The starting design is an antibody Fv directed at a carrier domain-containing protein from Streptomyces.

Target: MTAEAPITQRAISAVVQASIASELGLPEEERVDRRTAFVDLGLDSAALIGLAGAVTEELGFEVPTEWLFDHPTVHSLSAFLADALAAPEPARG

Starting design: VH: QVQLVQSGAEVKKPGSSVKVSCKASGYTFTGYYISWVRQAPGQGLEWIGGIVPEKDKTNYNAKFQGRVTITVDKSTTTAYMELSSLRSEDTAVYFCARHGLGDDDKDGDVWGQGTTVTVSS VL: DIQMTQSPSSLSASVGDRVTITCKASQSVLFMVAWYQQKPGKAPKFLIYAAKNLDSGVPDRFSGSGSGTDFTLTISSLQPEDFATYFCQQDLVFPRTFGQGTKLEIK

The predicted pose of the binder on its target:
Amino acid sequence: MTAEAPITQRAISAVVQASIASELGLPEEERVDRRTAFVDLGLDSAALIGLAGAVTEELGFEVPTEWLFDHPTVHSLSAFLADALAAPEPARG
Amino acid sequence: QVQLVQSGAEVKKPGSSVKVSCKASGYTFTGYYISWVRQAPGQGLEWIGGIVPEKDKTNYNAKFQGRVTITVDKSTTTAYMELSSLRSEDTAVYFCARHGLGDDDKDGDVWGQGTTVTVSS
Amino acid sequence: DIQMTQSPSSLSASVGDRVTITCKASQSVLFMVAWYQQKPGKAPKFLIYAAKNLDSGVPDRFSGSGSGTDFTLTISSLQPEDFATYFCQQDLVFPRTFGQGTKLEIK
């Protein structure tokens, strides 16, 4: 995304939801509970690495896997990412 | 049932301020973003700004930055939008809206009924 | 700011017609477009989020599609209650921005 305008939490939540559905092999329209911990949704550590990579690719900025452990629900991760993206991100090559 | 009830219509003079309230009920107030949108007569919708109630974190449309203040009172589950230095082009219906985040069965937005603000000399 | 441009600005149609309304973003908004219905004197009513997901209680004659910059709202068979103004909105970045609206009138 050019201009690096602040991304909405709803957009981040929707991307994380879609990435989880893909990771779990769920139907495209299925939504997981946004306040259930990732491990309780069936995402093991390897899946969390994949999820972090998918979210990174879709949003266009790096999301370290550690953030998924620190913010282990769709709700908490999207809230954290919305905050993190509000500050200007250093230029990326 | 999620409901947003706004304060009543206001008639204001240029240069004054207006503060519109939006009382929320039927959901966990702090869990959802609330935004303000206006619609001038015969025109489309214009996003003013919004607030994350849990963190008191605001986002404003740059067009209004410096003139608008959005706040919440968590104890009364009420959001407020104050617009200062009013001009005639600020005449509009002002809506609050709670944004859905896919929580529970409440994925969609819920809008207040609107508050008419008329700015005239 | 991302501009959202709707087509057409207005249209006339009959009950039972299939109607398509389009929305074009000035730059990619991924799939983050919402659609709203507004009747005179009322607040907008949420119809669709994330391009294609119907809000609870929205009839299945409404559908949405698109990604990137081009989005479509379709009403497959118009009912009397569908005559209203429709708005798209990008919901990817701040400031959130709306299309100018499409007024759907009875023919």

Binder residues carry the prefix H: (heavy) or L: (light), target residues have none, and numbering is sequential along each chain. CDR-L3 lies along the target's N-terminal loop, hydrogen bonding to the backbone of P6 and T8. CDR-L1 rests on the following helix, whose R10 pairs with L:D91 and H:D109. CDR-H3 reaches Q9, R10 and the arginines R31, R34 and R35, while CDR-H2 lysines meet D83. Every structure here is computed, and the effect of each edit is inferred from the predicted interface rather than measured.

## Design 1

The edits are H:L101F + L:F31R + L:D91T. In the starting design, which is the first reference, H:L101 sits against Q9 and R10, L:F31 covers A14 and V15, and L:D91 pairs with R10. The result is a large predicted loss. No reliable pose emerges, so the cause is uncertain, but removing an acid from R10 and placing a charge on a nonpolar patch are both plausible costs.

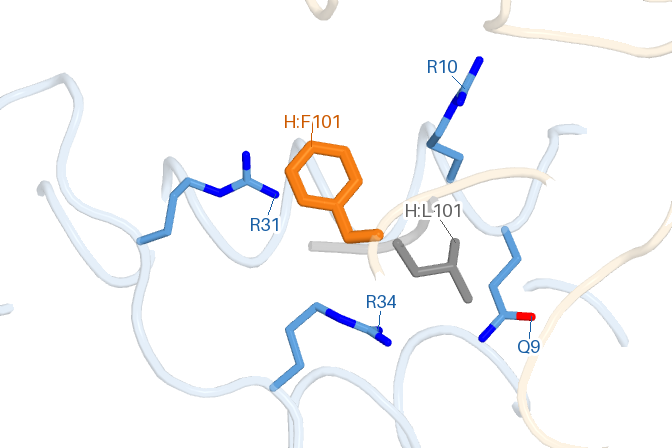
H:L101F overlaid on the reference pose, with the old side chain in gray, the new one in orange, and target residues Q9, R10, R31 and R34 in blue. Each close-up shows one of several predicted models, with close polar atoms joined by dashes; some don't hold up in repeat predictions, and the text doesn't count them.

## Design 2

H:G31Y + H:K57H + L:R96G alters a lysine paired with D83, along with a glycine and an arginine that only graze H75 and T8, respectively. The prediction is essentially unchanged, and the reference stays. H:Y31 now lies against H75, H:H57 meets A87, and H:D107 gains salt bridges to R34 and R35. These contacts may offset the lost pairing with D83.

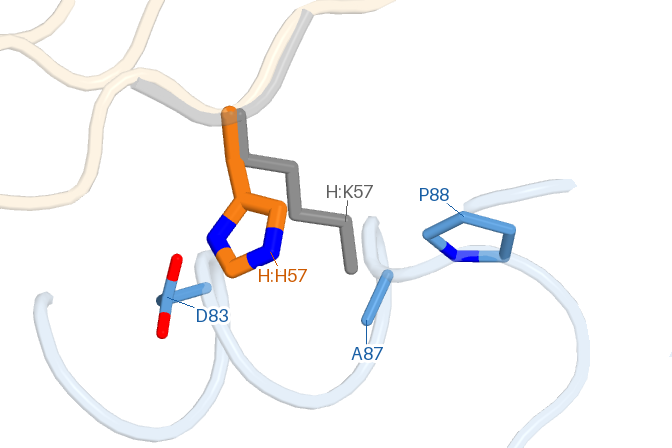
H:K57H near D83, A87 and P88, with the reference overlaid on the new pose.

## Design 3

L:D91R alone replaces the aspartate that pairs with R10 and forms a backbone hydrogen bond with T8. A large predicted loss follows, and the binder cannot be placed with confidence. The charge reversal probably turns attraction to R10 into repulsion, while also adding bulk.

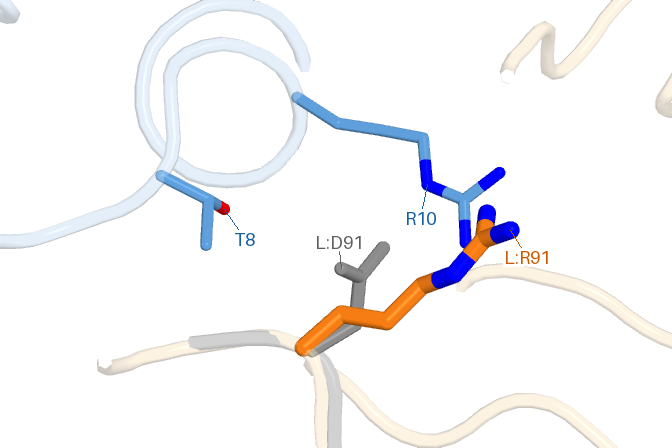
L:D91R beside T8 and R10, overlaid on the reference pose.

## Design 4

This design combines H:D103W + L:Y49W + L:D91I. In the reference, H:D103 pairs with R35 but lies near the like-charged D33, L:Y49 hydrogen bonds to R31, and L:D91 holds R10. The combination gives a predicted loss. With no dependable pose, the missing acid at L:91 is a reasonable suspect, although the tryptophans may also contribute.

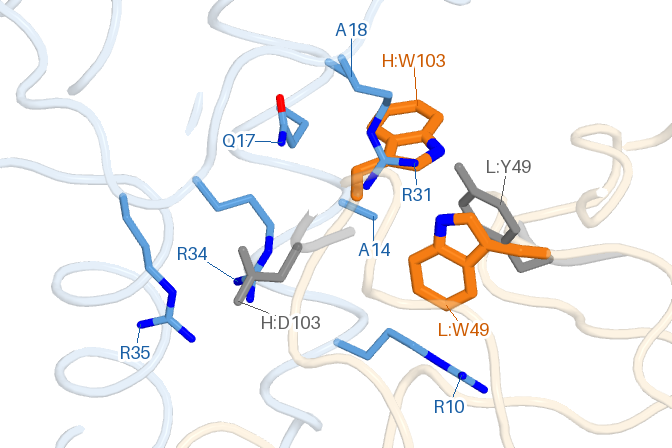
H:D103W + L:Y49W on the reference pose, among target residues including A14, Q17, R31 and R35.

## Design 5

H:L101W + L:Y49W + L:L92P changes the leucine against Q9 and R10, the tyrosine on R31, and the leucine whose backbone bonds to that of T8. A loss is predicted, and the pose is unresolved. Proline lacks an amide hydrogen and could disrupt the backbone pairing, but its effect cannot be separated from that of the larger rings.

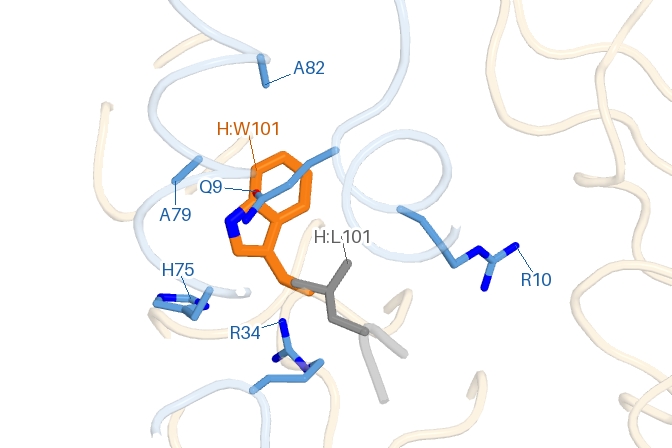
H:L101W on the reference pose, near Q9, R10, R34 and H75.

## Design 6

H:D107E lengthens the acid paired with R31 by a methylene group. The predicted effect is neutral, leaving the reference in place. H:E107 makes no lasting contact with the target, which suggests that the original salt bridge contributes little.

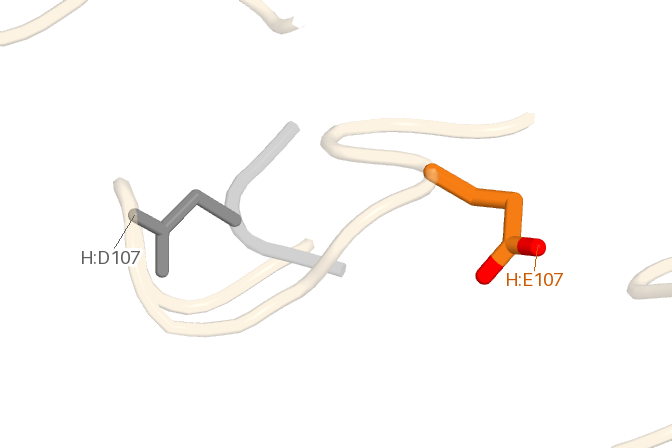
H:D107E with the reference overlaid on the new pose and no target residue near enough to draw.

## Design 7

In H:K106I + L:D91E + L:F94Y, the original lysine has no stable target partner, the aspartate pairs with R10, and the phenylalanine rests on P6 and T8. The design comes out about level with the reference and is not kept. L:E91 preserves the salt bridge, L:Y94 preserves the packing and the backbone bond to P6, and H:I106 remains unengaged. Conserving the charge and the ring appears sufficient here.

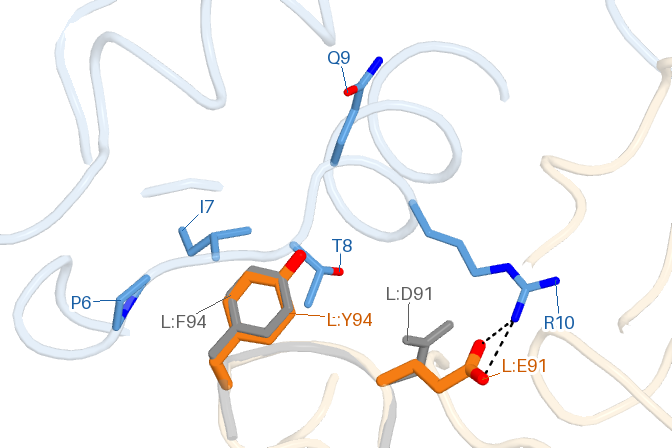
L:F94Y + L:D91E along the target segment from P6 to R10.

## Design 8

L:F31Y + L:L92H + L:F94L alters the ring on A14 and V15, the leucine against M1 and I7, and the ring on P6 and T8. The predicted loss is large. No trustworthy pose is available to explain it, though adding polarity at nonpolar contacts and removing the L:94 ring could each loosen the light chain's fit.

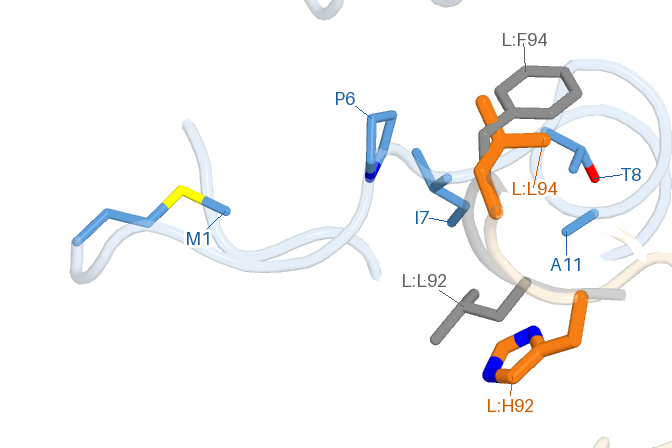
L:F94L + L:L92H with M1, P6, I7, T8 and A11.

## Design 9

H:D105P + L:D91E + L:F94Y repeats the light-chain edits facing R10, P6 and T8, and replaces a CDR-H3 aspartate with no persistent contact. Neither a gain nor a loss is predicted, so the reference stands. H:P105 touches R31 without evident benefit, while L:E91 and L:Y94 again maintain the original interactions.

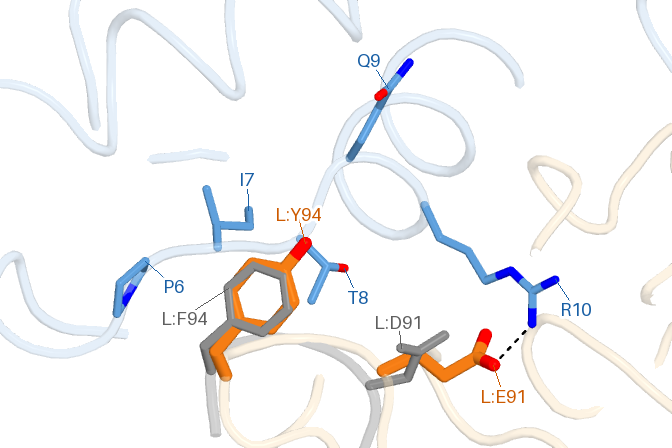
L:F94Y + L:D91E beside P6, I7, T8, Q9 and R10.

## Design 10

H:L101I + L:D91F + L:F94I replaces the leucine and aspartate that meet R10, together with the ring on P6 and T8. This brings a large predicted loss and leaves the binder's placement uncertain. Alongside designs 7 and 9, it suggests that the acid at L:91, the ring at L:94 or both matter, although the branched H:I101 may share responsibility.

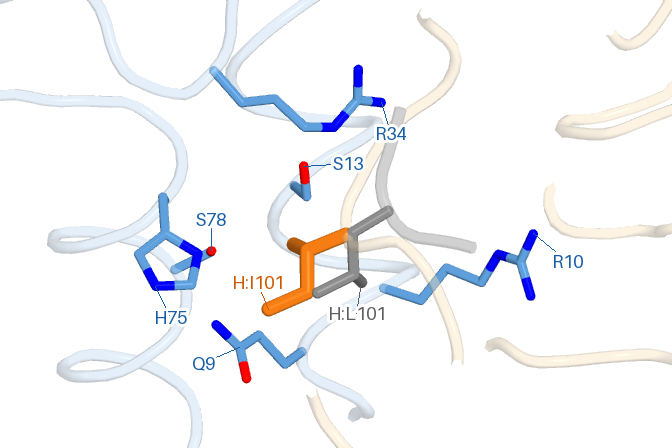
H:L101I near Q9, R10, S13 and R34.

## Design 11

H:D103L removes the aspartate that pairs with R35 while lying close to D33. The edit yields a large predicted gain, and this design becomes the reference.

H:L103 occupies a different site, against A14 and Q17, with backbone hydrogen bonds to Q17 and R31. Nearby, H:L101 and H:G102 gain backbone hydrogen bonds to S13 and R10, respectively, and H:D107 pairs with R34. Leucine probably relieves repulsion from D33 and lets the loop settle on the helix, burying nonpolar surface that outweighs the lost salt bridge.

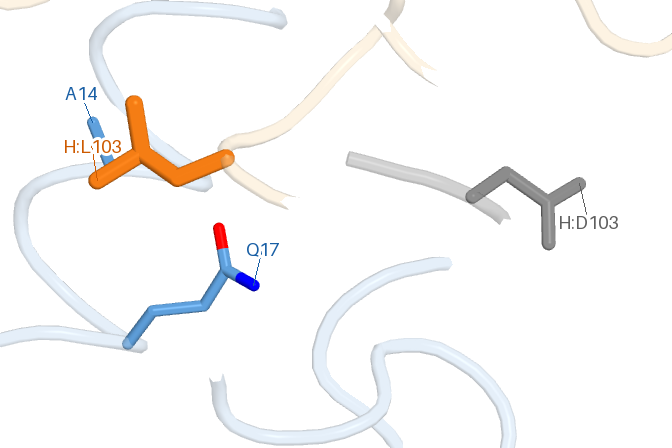
H:D103L beside A14 and Q17, with the earlier binder overlaid on the new pose.

## Design 12

With H:L103 carried forward, the edits are H:L101Y + L:Q27T + L:M32L. H:L101 contacts Q9 and S13, L:Q27 brushes M1 and T2, and L:M32 spans R10, A11 and A14. A large loss is predicted. H:Y101 keeps the leucine's contacts, L:T27 has no regular partner, and L:L32 reaches only A11. Branched leucine may cover the helix less well than flexible methionine, though that edit is not tested alone.

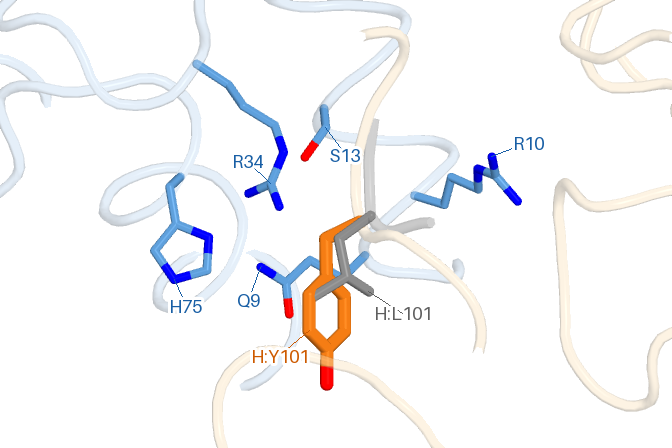
H:L101Y with Q9, R10, S13, R34 and H75.

## Design 13

H:G100Q + H:G102W + L:M32Y enlarges residues around R10, which H:G100 touches lightly, H:G102 engages through its backbone, and L:M32 lies against. The outcome is a large predicted loss without a credible pose. Crowding around R10 is a possible cause, but there are no contacts to confirm it.

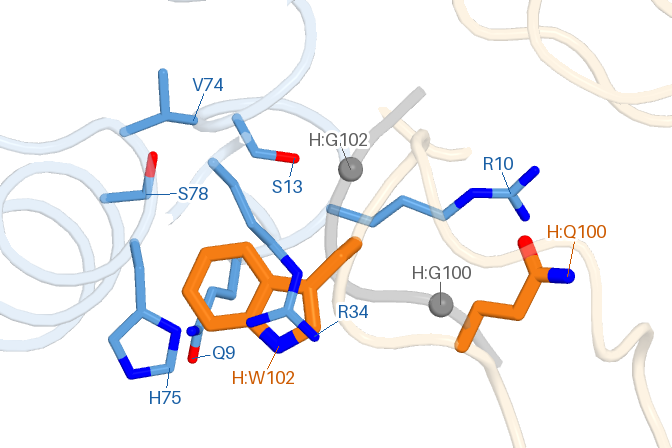
H:G102W + H:G100Q among target residues including R10, S13, R34 and H75.

## Design 14

The edits are H:G31D + H:P53V + H:D105P. In the reference, H:G31 just reaches R35, H:P53 has no consistent contact, and H:D105 pairs with R31. Together they produce a predicted gain, and all three pass into the new reference.

H:D31 forms a salt bridge with R35, H:P105 rests on E30, and H:V53 stays unengaged. The H:D107 backbone bond to R10 and the L:K52 contact with E28 disappear. The gain may come from giving R35 an acidic partner again, or from stiffening CDR-H3 while removing an acid near E30. No edit can be credited individually.

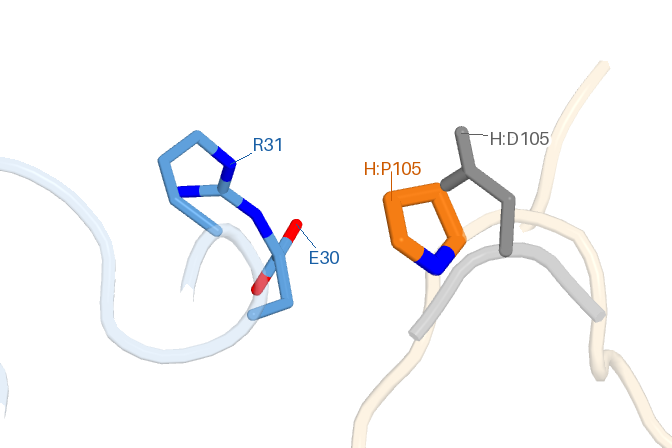
H:D105P next to E30 and R31.

## Design 15

H:G102E adds an acidic side chain to the glycine whose backbone bonds to R10. It causes a large predicted loss. H:E102 pairs with R34, hydrogen bonds to Q9 and H75, and presses against S13, while H:L101 gains a backbone bond to R10. However, the backbone bonds from H:L101 to S13 and H:L103 to Q17 are gone. Accommodating glutamate likely distorts the loop at a cost that its new contacts do not repay.

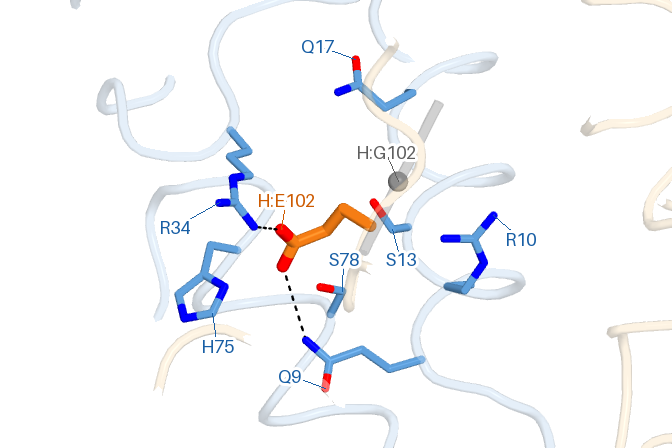
H:G102E with Q9, R10, S13, Q17, R34 and H75.

## Design 16

H:D31F + H:K57L + L:L92I replaces the charged partners of R35 and D83, and the leucine whose backbone pairs with T8. The design shows a predicted loss and is set aside. H:F31 leans on R35, H:L57 loses touch with the target, and L:I92 keeps the backbone bond while contacting I7 and A11. L:N53 also gains a hydrogen bond to R31. The missing salt bridges are the likeliest cost, perhaps chiefly that to R35, since design 2 tolerates replacing H:K57.

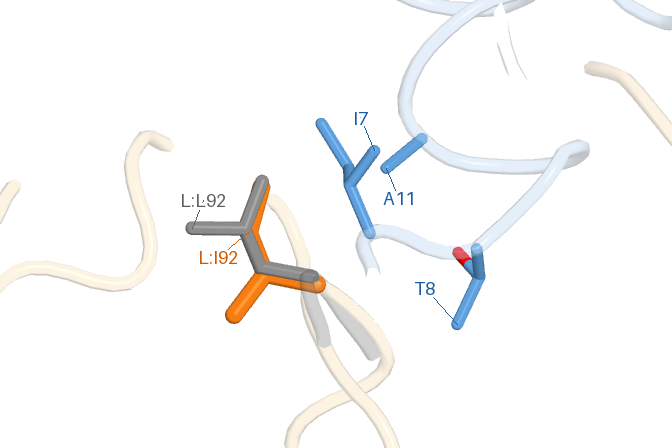
L:L92I beside I7, T8 and A11.

## The final design and the target's preferences

Design 14 ranks best overall. It carries H:G31D + H:P53V + H:D103L + H:D105P and shows a large predicted gain over the start, with a confidently modelled interface.

Final design: VH: QVQLVQSGAEVKKPGSSVKVSCKASGYTFTDYYISWVRQAPGQGLEWIGGIVVEKDKTNYNAKFQGRVTITVDKSTTTAYMELSSLRSEDTAVYFCARHGLGLDPKDGDVWGQGTTVTVSS VL: DIQMTQSPSSLSASVGDRVTITCKASQSVLFMVAWYQQKPGKAPKFLIYAAKNLDSGVPDRFSGSGSGTDFTLTISSLQPEDFATYFCQQDLVFPRTFGQGTKLEIK

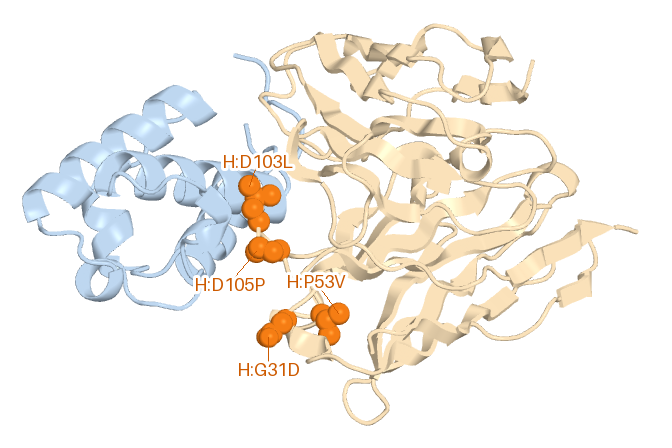
The final complex, with the target in pale blue, the binder in pale orange, and side chains that differ from the start as orange spheres.

The predictions favor nonpolar side chains on the helix face around A14. Leucine at H:103 has the clearest support, and L:F31 and L:M32 share that surface. The surrounding arginines are met by acids: L:D91 and H:D109 at R10, H:D104 and H:D107 at R34, and H:D31 at R35. Glutamate also serves at L:91. Along the N-terminal loop, the favored designs keep the backbone pairing of L:92 with T8 and L:94 with P6, with phenylalanine or tyrosine at L:94. H:K55 and H:K57 pair with D83, although the latter appears replaceable.

The predictions argue most directly against a positive charge at L:91, aspartate at H:103 and glutamate in place of H:G102, where glycine seems to preserve the loop's fit. Uncharged residues at L:91 and replacements of H:L101, L:F31, L:M32, L:Y49 or L:L92 also accompany predicted losses, though they are tested only in combination. Overall, the models favor keeping the CDR backbones seated on the target over adding side-chain contacts that displace them.